# Fitting a minibinder to a Pseudomonas DUF4376 protein

The surface this binder covers is almost entirely helical, with exposed hydrophobic patches set among charged and polar side chains. It belongs to a DUF4376 domain-containing protein from Pseudomonas.

Target sequence: MIDFSQAVTKEMKAAATLELTRGQIAARRYDAETAGITVGGMFVDTGRDSQALITGAALSAFMDDTYVCNWKTPDGFIQLDGPTLISVSKAVRQHVQACFDRESELISALDARTFTEEMLKQGWPA

The binder is a 63-residue miniprotein with three helices.

Starting sequence: YYYYFYAAVIILLLRRLPSLSGKRREKALDLLDIFAPNFFDSWYDANPGNYEAYRRWRRWWRS

Backbone model:
Amino acid sequence: MIDFSQAVTKEMKAAATLELTRGQIAARRYDAETAGITVGGMFVDTGRDSQALITGAALSAFMDDTYVCNWKTPDGFIQLDGPTLISVSKAVRQHVQACFDRESELISALDARTFTEEMLKQGWPA
Amino acid sequence: YYYYFYAAVIILLLRRLPSLSGKRREKALDLLDIFAPNFFDSWYDANPGNYEAYRRWRRWWRS
Repeated sequence: MIDFSQAVTKEMKAAATLELTRGQIAARRYDAETAGITVGGMFVDTGRDSQALITGAALSAFMDDTYVCNWKTPDGFIQLDGPTLISVSKAVRQHVQACFDRESELISALDARTFTEEMLKQGWPA
Repeated sequence: YYYYFYAAVIILLLRRLPSLSGKRREKALDLLDIFAPNFFDSWYDANPGNYEAYRRWRRWWRS
């Protein structure tokens, strides 16, 4: 007769391990997502606050053809016009999307039982 | 969390889209391609067990 308490304990440990691995994948995605990018030689912070700020500026530029903004960088403020704001917003979106696409690939590998710890270190956008 | 902000802008843009043409319509579509994925990414962070809902929405948005 199978010991149900022993079988349940194994199931709970397996489920907990999978949840920990999903958490590790999401943490790596978040680190890559928020690491920042370089656009035209300029470093652009890609943290969640910065993502919201740049898209808000792009919306303002859509609402007003003459919109320009002073954008804070580590080296001071620079003036960005509407076309540049939209271009930077697109570059940031592409970076963030690549991070989530890699997370999706790793989750699929985990579900198919082909995931390896080495995969966690690879494939993230630069 | 920023997903409330993104949702409000998505609704605004979608309501305006039928009345837009030419370059303004192209710009509005460019913005939707930024705000909509940003909304779901932000929502996903707030609801980290819902990976399947996220994937379903991503497929829908691309269709």

All structures and outcomes here are computed predictions, and none has been measured by experiment. Each round mutates the binder and is compared with the baseline, the best design so far.

## Helices 2 and 3 against the target

Q: What comes of A to E at position 46 together with Y to V at position 51? The binder's A46, in helix 2, has no stable target contact, while its Y51, in helix 3, rests on target I107.

A: The pair is predicted to be neutral, so the baseline stays. E46 finds no partner and V51 only grazes target I107, but binder R55 gains hydrogen bonding to target S104, perhaps offsetting the lost packing.

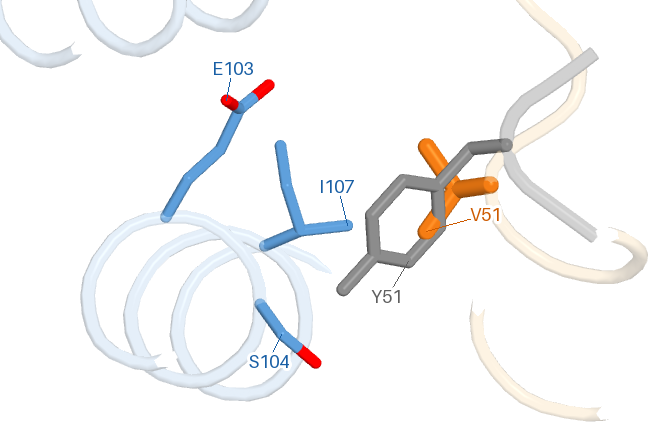
Y to V at position 51, with the old side chain gray, the new one orange, and target E103, S104 and I107 blue. The close-ups each come from a single predicted structure, whose polar contacts are dashed; the discussion ignores those that don't recur across predictions.

Q: Binder D45 forms salt bridges with target R29 and R48, and binder Y54 lies against target F100. How does D to L at position 45 fare alongside Y to V at position 54?

A: It ranks worse and is dropped. The complex cannot be modelled reliably. Losing either the charge or the aromatic ring could be responsible.

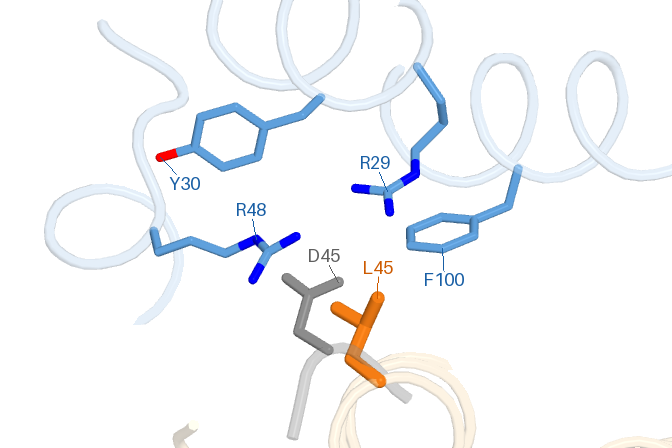
D to L at position 45, near target R29, Y30, R48 and F100.

## Helix 1

Q: Binder I11 makes no lasting contact with the target. What follows from I to D at position 11?

A: The design ranks far worse, yields no dependable placement, and is discarded. Target contacts do not explain this, but a charge in a hydrophobic stretch of helix may disrupt the binder's own fold.

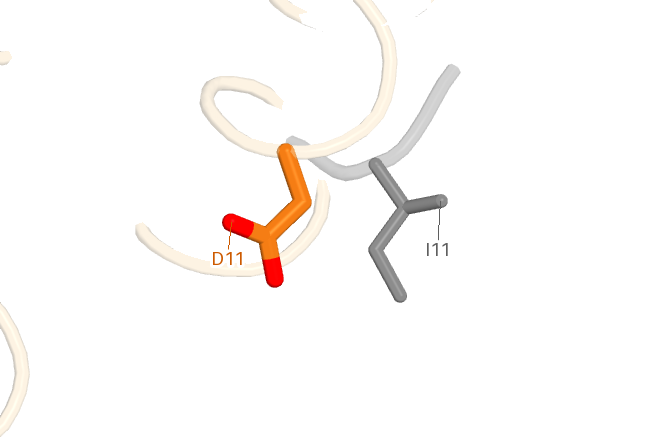
I to D at position 11, with no target residue close enough to draw.

## Around the target's arginines

Q: What about D to F at position 45 alone, putting a ring where aspartate pairs with target R29 and R48?

A: This is inferior by the score and is not kept. The binding geometry is uncertain, but both hydrophobic replacements give up a negative charge that probably suits those arginines.

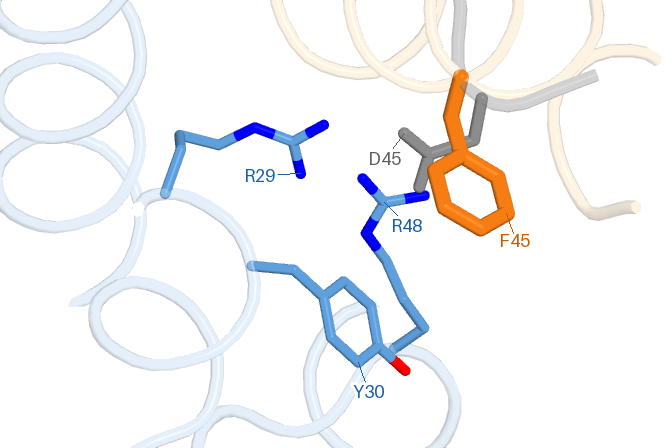
D to F at position 45, beside target R29, Y30 and R48.

Q: Binder D41 forms a salt bridge with target R93 and touches target F100, while binder R58 hydrogen-bonds to target Q97. What happens with D to H at position 41 plus R to T at position 58?

A: The combination is predicted to be deleterious, and the baseline holds. No trustworthy arrangement emerges. Histidine may fit poorly or threonine may be too short, and this round cannot separate the two.

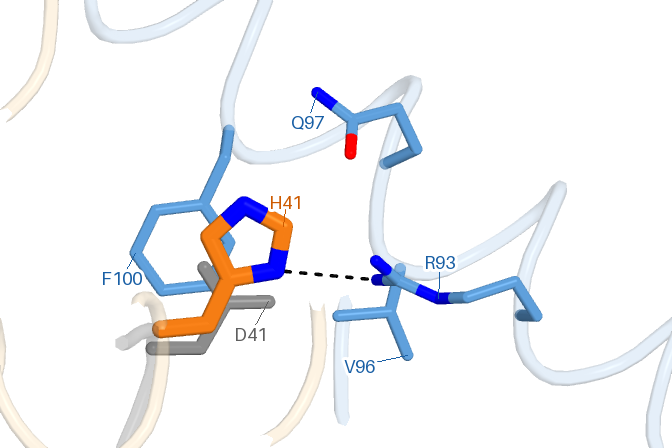
D to H at position 41, with target R93, V96, Q97 and F100.

Q: Binder P37, within helix 2, leans on target R93. What does P to G at position 37 do?

A: It ranks better and becomes the baseline. The backbone of G37 hydrogen-bonds to target R93, and binder K27 now meets target I86. Removing proline's rigid ring probably lets the helix adjust to the arginine.

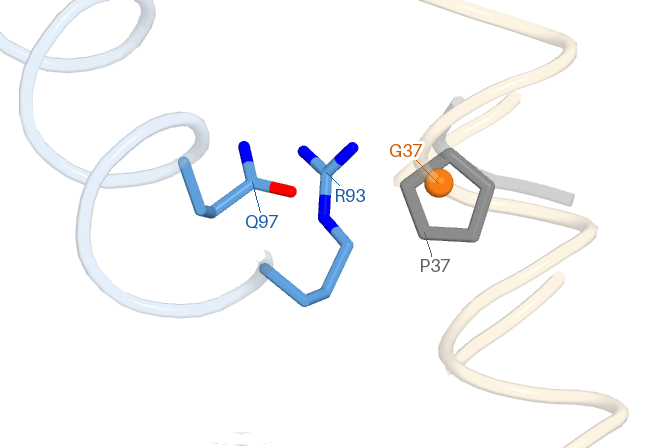
P to G at position 37, near target R93 and Q97.

Q: How does D to N at position 41 compare, removing the charge from a residue that pairs with target R93 and touches target F100?

A: It is superior by the score and is carried forward. N41 hydrogen-bonds to target R93 and still touches F100. Binder Y2, I34 and F35 gain packing on target R48, T55 and L59 respectively, while binder L13 leaves target F62 and binder Y51 loses a hydrogen bond to target E103. A small polar group apparently serves here without needing a charge.

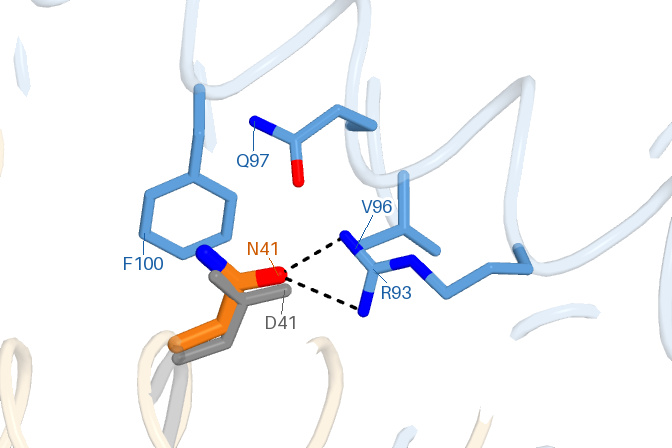
D to N at position 41, with target R93, V96, Q97 and F100.

## The middle of the interface and its flank

Q: Binder V9 touches target L59, and binder N38 hydrogen-bonds to target R93. Where does V to I at position 9 with N to F at position 38 land?

A: The design ranks worse, so neither mutation is adopted in this round. I9 still touches target L59, and F38 nestles among target Q51, T55, V92, R93 and V96. Binder F5 and L13 also gain packing, though binder I34 loses target T55. The contacts offer no clear reason for the decline.

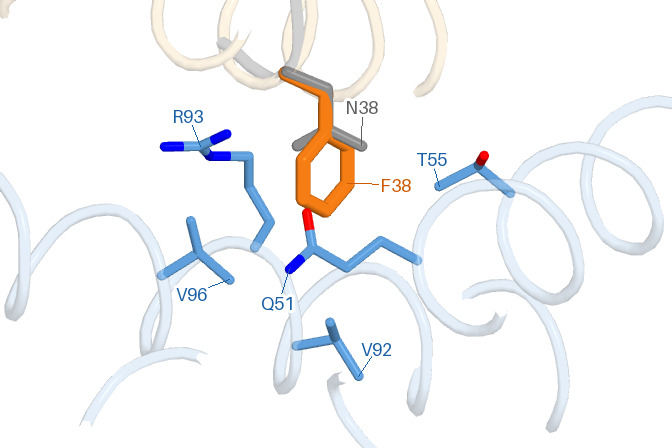
N to F at position 38, among target Q51, T55, V92, R93 and V96.

Q: Binder S42, in helix 2, has no regular partner on the target. What is the effect of S to Q at position 42?

A: The mutation is predicted to be beneficial and joins the baseline. Q42 lies against target R48, probably thanks to its longer reach. Binder D45 gains contact with target F100, while binder I34 and F35 lose target T55 and L59 respectively.

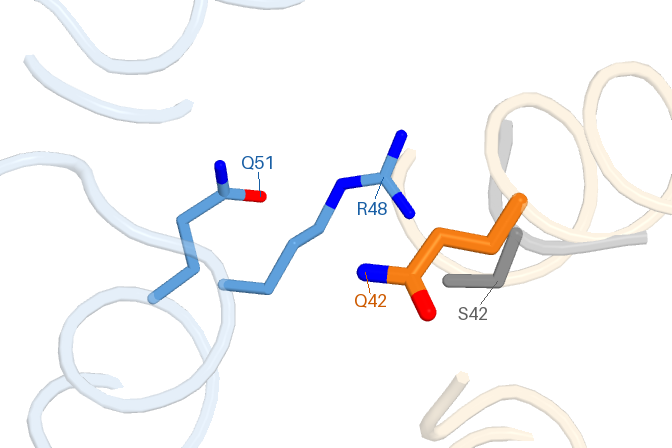
S to Q at position 42, beside target R48 and Q51.

Q: Binder R16, in helix 1, just brushes target M63. What about R to K at position 16?

A: It ranks about the same, and arginine stays. K16 lightly touches target F62, so one marginal contact seems to substitute for another.

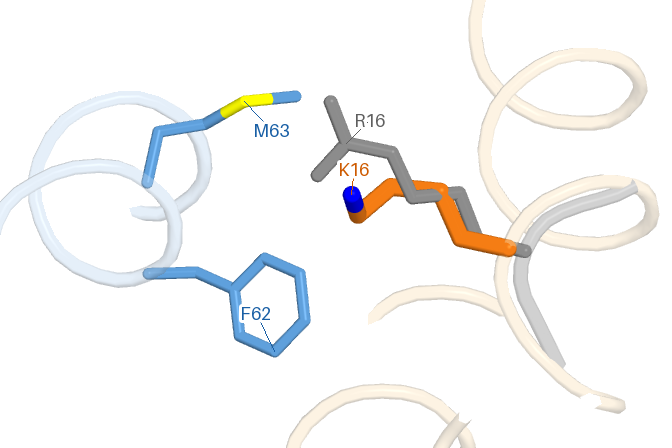
R to K at position 16, near target F62 and M63.

Q: What results from S to G at position 19 combined with N to F at position 38? Binder S19, in helix 1, has no persistent target contact, and binder N38 hydrogen-bonds to target R93.

A: This pair ranks better, and both mutations are kept. G19 stays off the interface, while F38 again sits among target Q51, T55, V92, R93 and V96. Binder R16 settles on target M63, and binder Y51 trades packing on target R22 for hydrogen bonding to target S104. Binder Y54 loses target D101 and S104.

The ring plausibly suits this partly hydrophobic patch. However, F38 is never tried alone, and its two rounds differ in both companion mutation and baseline, so the credit remains unassigned.

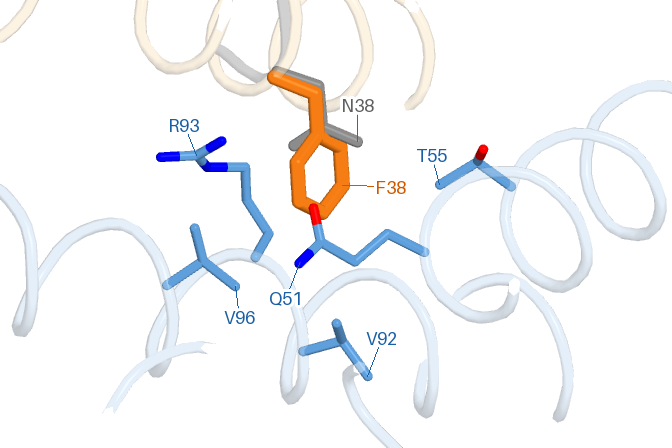
N to F at position 38, with target Q51, T55, V92, R93 and V96.

## Along the target helix from S89 to S108

Q: Binder R58 now lies against target Q97 and forms a salt bridge with target D101. How does R to Q at position 58 fare?

A: It is inferior by the score and is set aside. Q58 hydrogen-bonds to target D101, and binder Y51 loses packing on target S104. A neutral amide probably cannot replace the charge pairing.

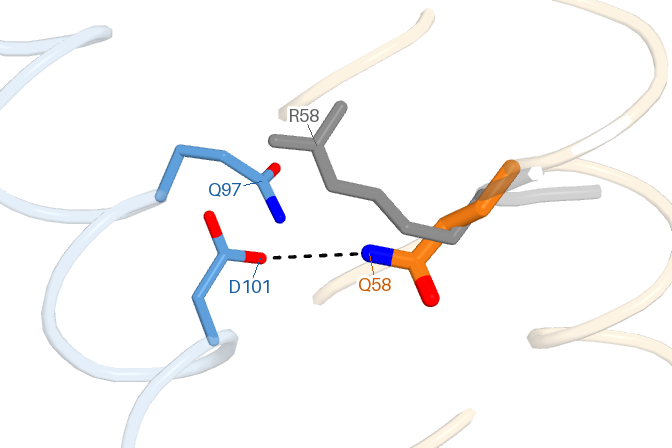
R to Q at position 58, near target Q97 and D101.

Q: Binder Y54 hydrogen-bonds to target Q97 in this baseline. What follows from Y to M at position 54?

A: The result ranks worse, so tyrosine remains. M54 holds no stable target contact, and binder K27, Y44 and Y51 each lose an interaction. Flexible methionine lacks the ring and hydroxyl that may help seat helix 3.

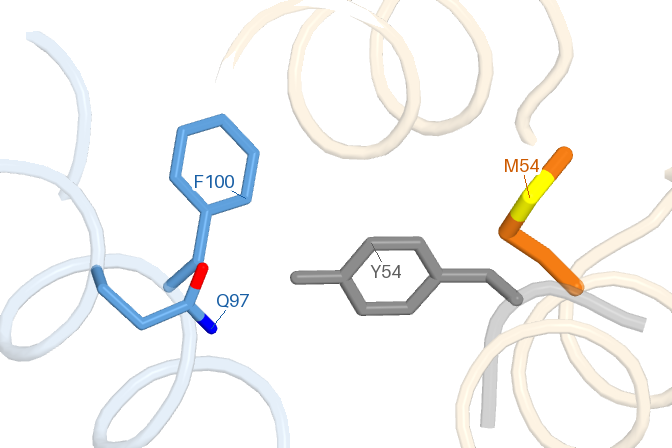
Y to M at position 54, beside target Q97 and F100.

Q: Binder I34 presses against target S89, K90 and R93. What does I to V at position 34 bring?

A: It is predicted to be deleterious and is not retained. V34 keeps target K90 and R93 but misses S89, and binder Y51 loses packing on target S104. Isoleucine's extra carbon seems to fill useful space.

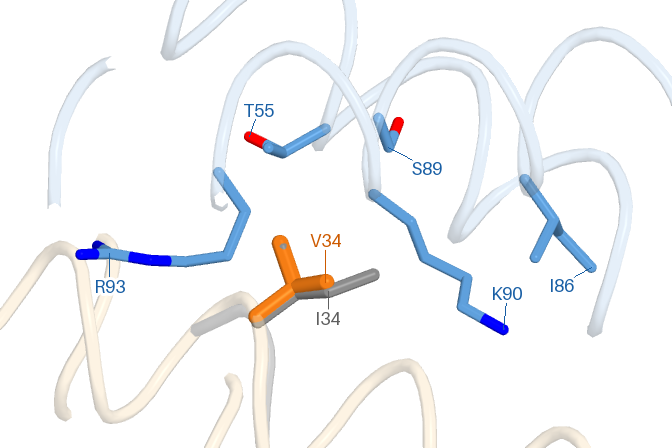
I to V at position 34, with target T55, I86, S89, K90 and R93.

## The binder's loops and periphery

Q: Binder R62, in the terminal loop, forms a salt bridge with target D101. What happens with R to A at position 62?

A: The variant ranks worse, leaving the baseline unchanged. A62 has no lasting target contact. Binder F5 gains target A52, but binder Y44 loses target E103 and binder Y51 its bond to the backbone of target S104. The arginine may help hold this end in place.

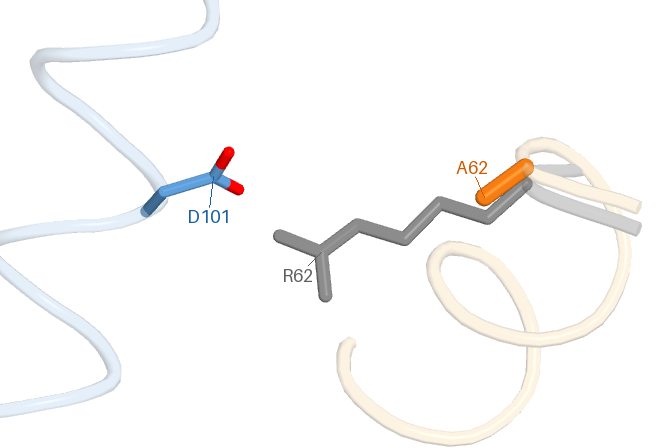
R to A at position 62, near target D101.

Q: Neither binder G49, in a loop, nor binder W60, in helix 3, consistently touches the target. How does G to E at position 49 with W to V at position 60 compare?

A: The pair is superior by the score and becomes the baseline. Neither new residue engages the target. Binder Y51 loses its hydrogen bonding to target S104, and binder R62 its salt bridge to target D101, so that bridge appears dispensable here. The contacts do not explain the gain, which might arise within the binder's fold.

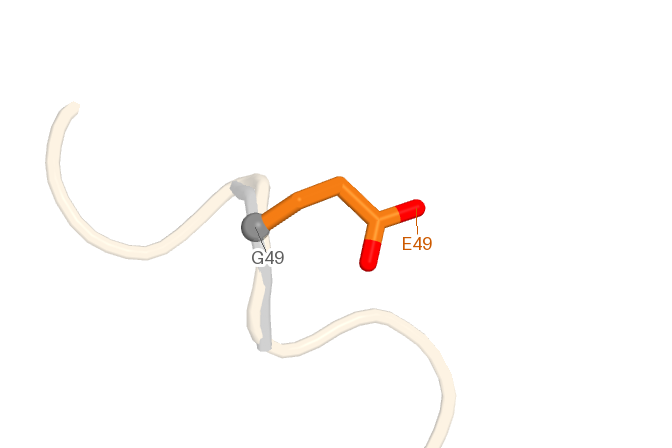
G to E at position 49, with no target residue close enough to draw.

## The whole interface

This last baseline is the best design overall and ranks far better than the start. It carries G19, G37, F38, N41, Q42, E49 and V60.

Final sequence: YYYYFYAAVIILLLRRLPGLSGKRREKALDLLDIFAGFFFNQWYDANPENYEAYRRWRRVWRS

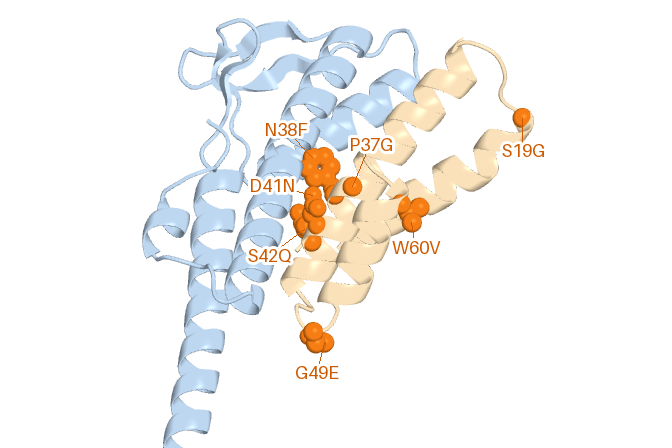
The final complex, with the target pale blue, the binder pale orange, and side chains that differ from the start as orange spheres.

The predictions favor an interface centered on binder helix 2. Near target R93, they prefer glycine to proline at position 37, asparagine to aspartate at 41, and isoleucine to valine at 34. Glutamine at 42 reaches target R48, and aspartate at 45 pairs with target R29 and R48. Phenylalanine at 38 covers the patch around target V92 and V96, although its own contribution is unresolved. Beyond helix 2, tyrosine at 54 and arginines at 58 and 62 are favored.

The best model also retains binder Y2 and Y6 against target A52, binder V9 and L31 on the patch around target L59 and F62, and binder Y44 on target F100, none of them tested alone.

The predictions argue against hydrophobic replacements at position 45, against removing the positive charge facing target D101, and most strongly against aspartate at position 11, where the binder probably needs a hydrophobic side chain for its own structure.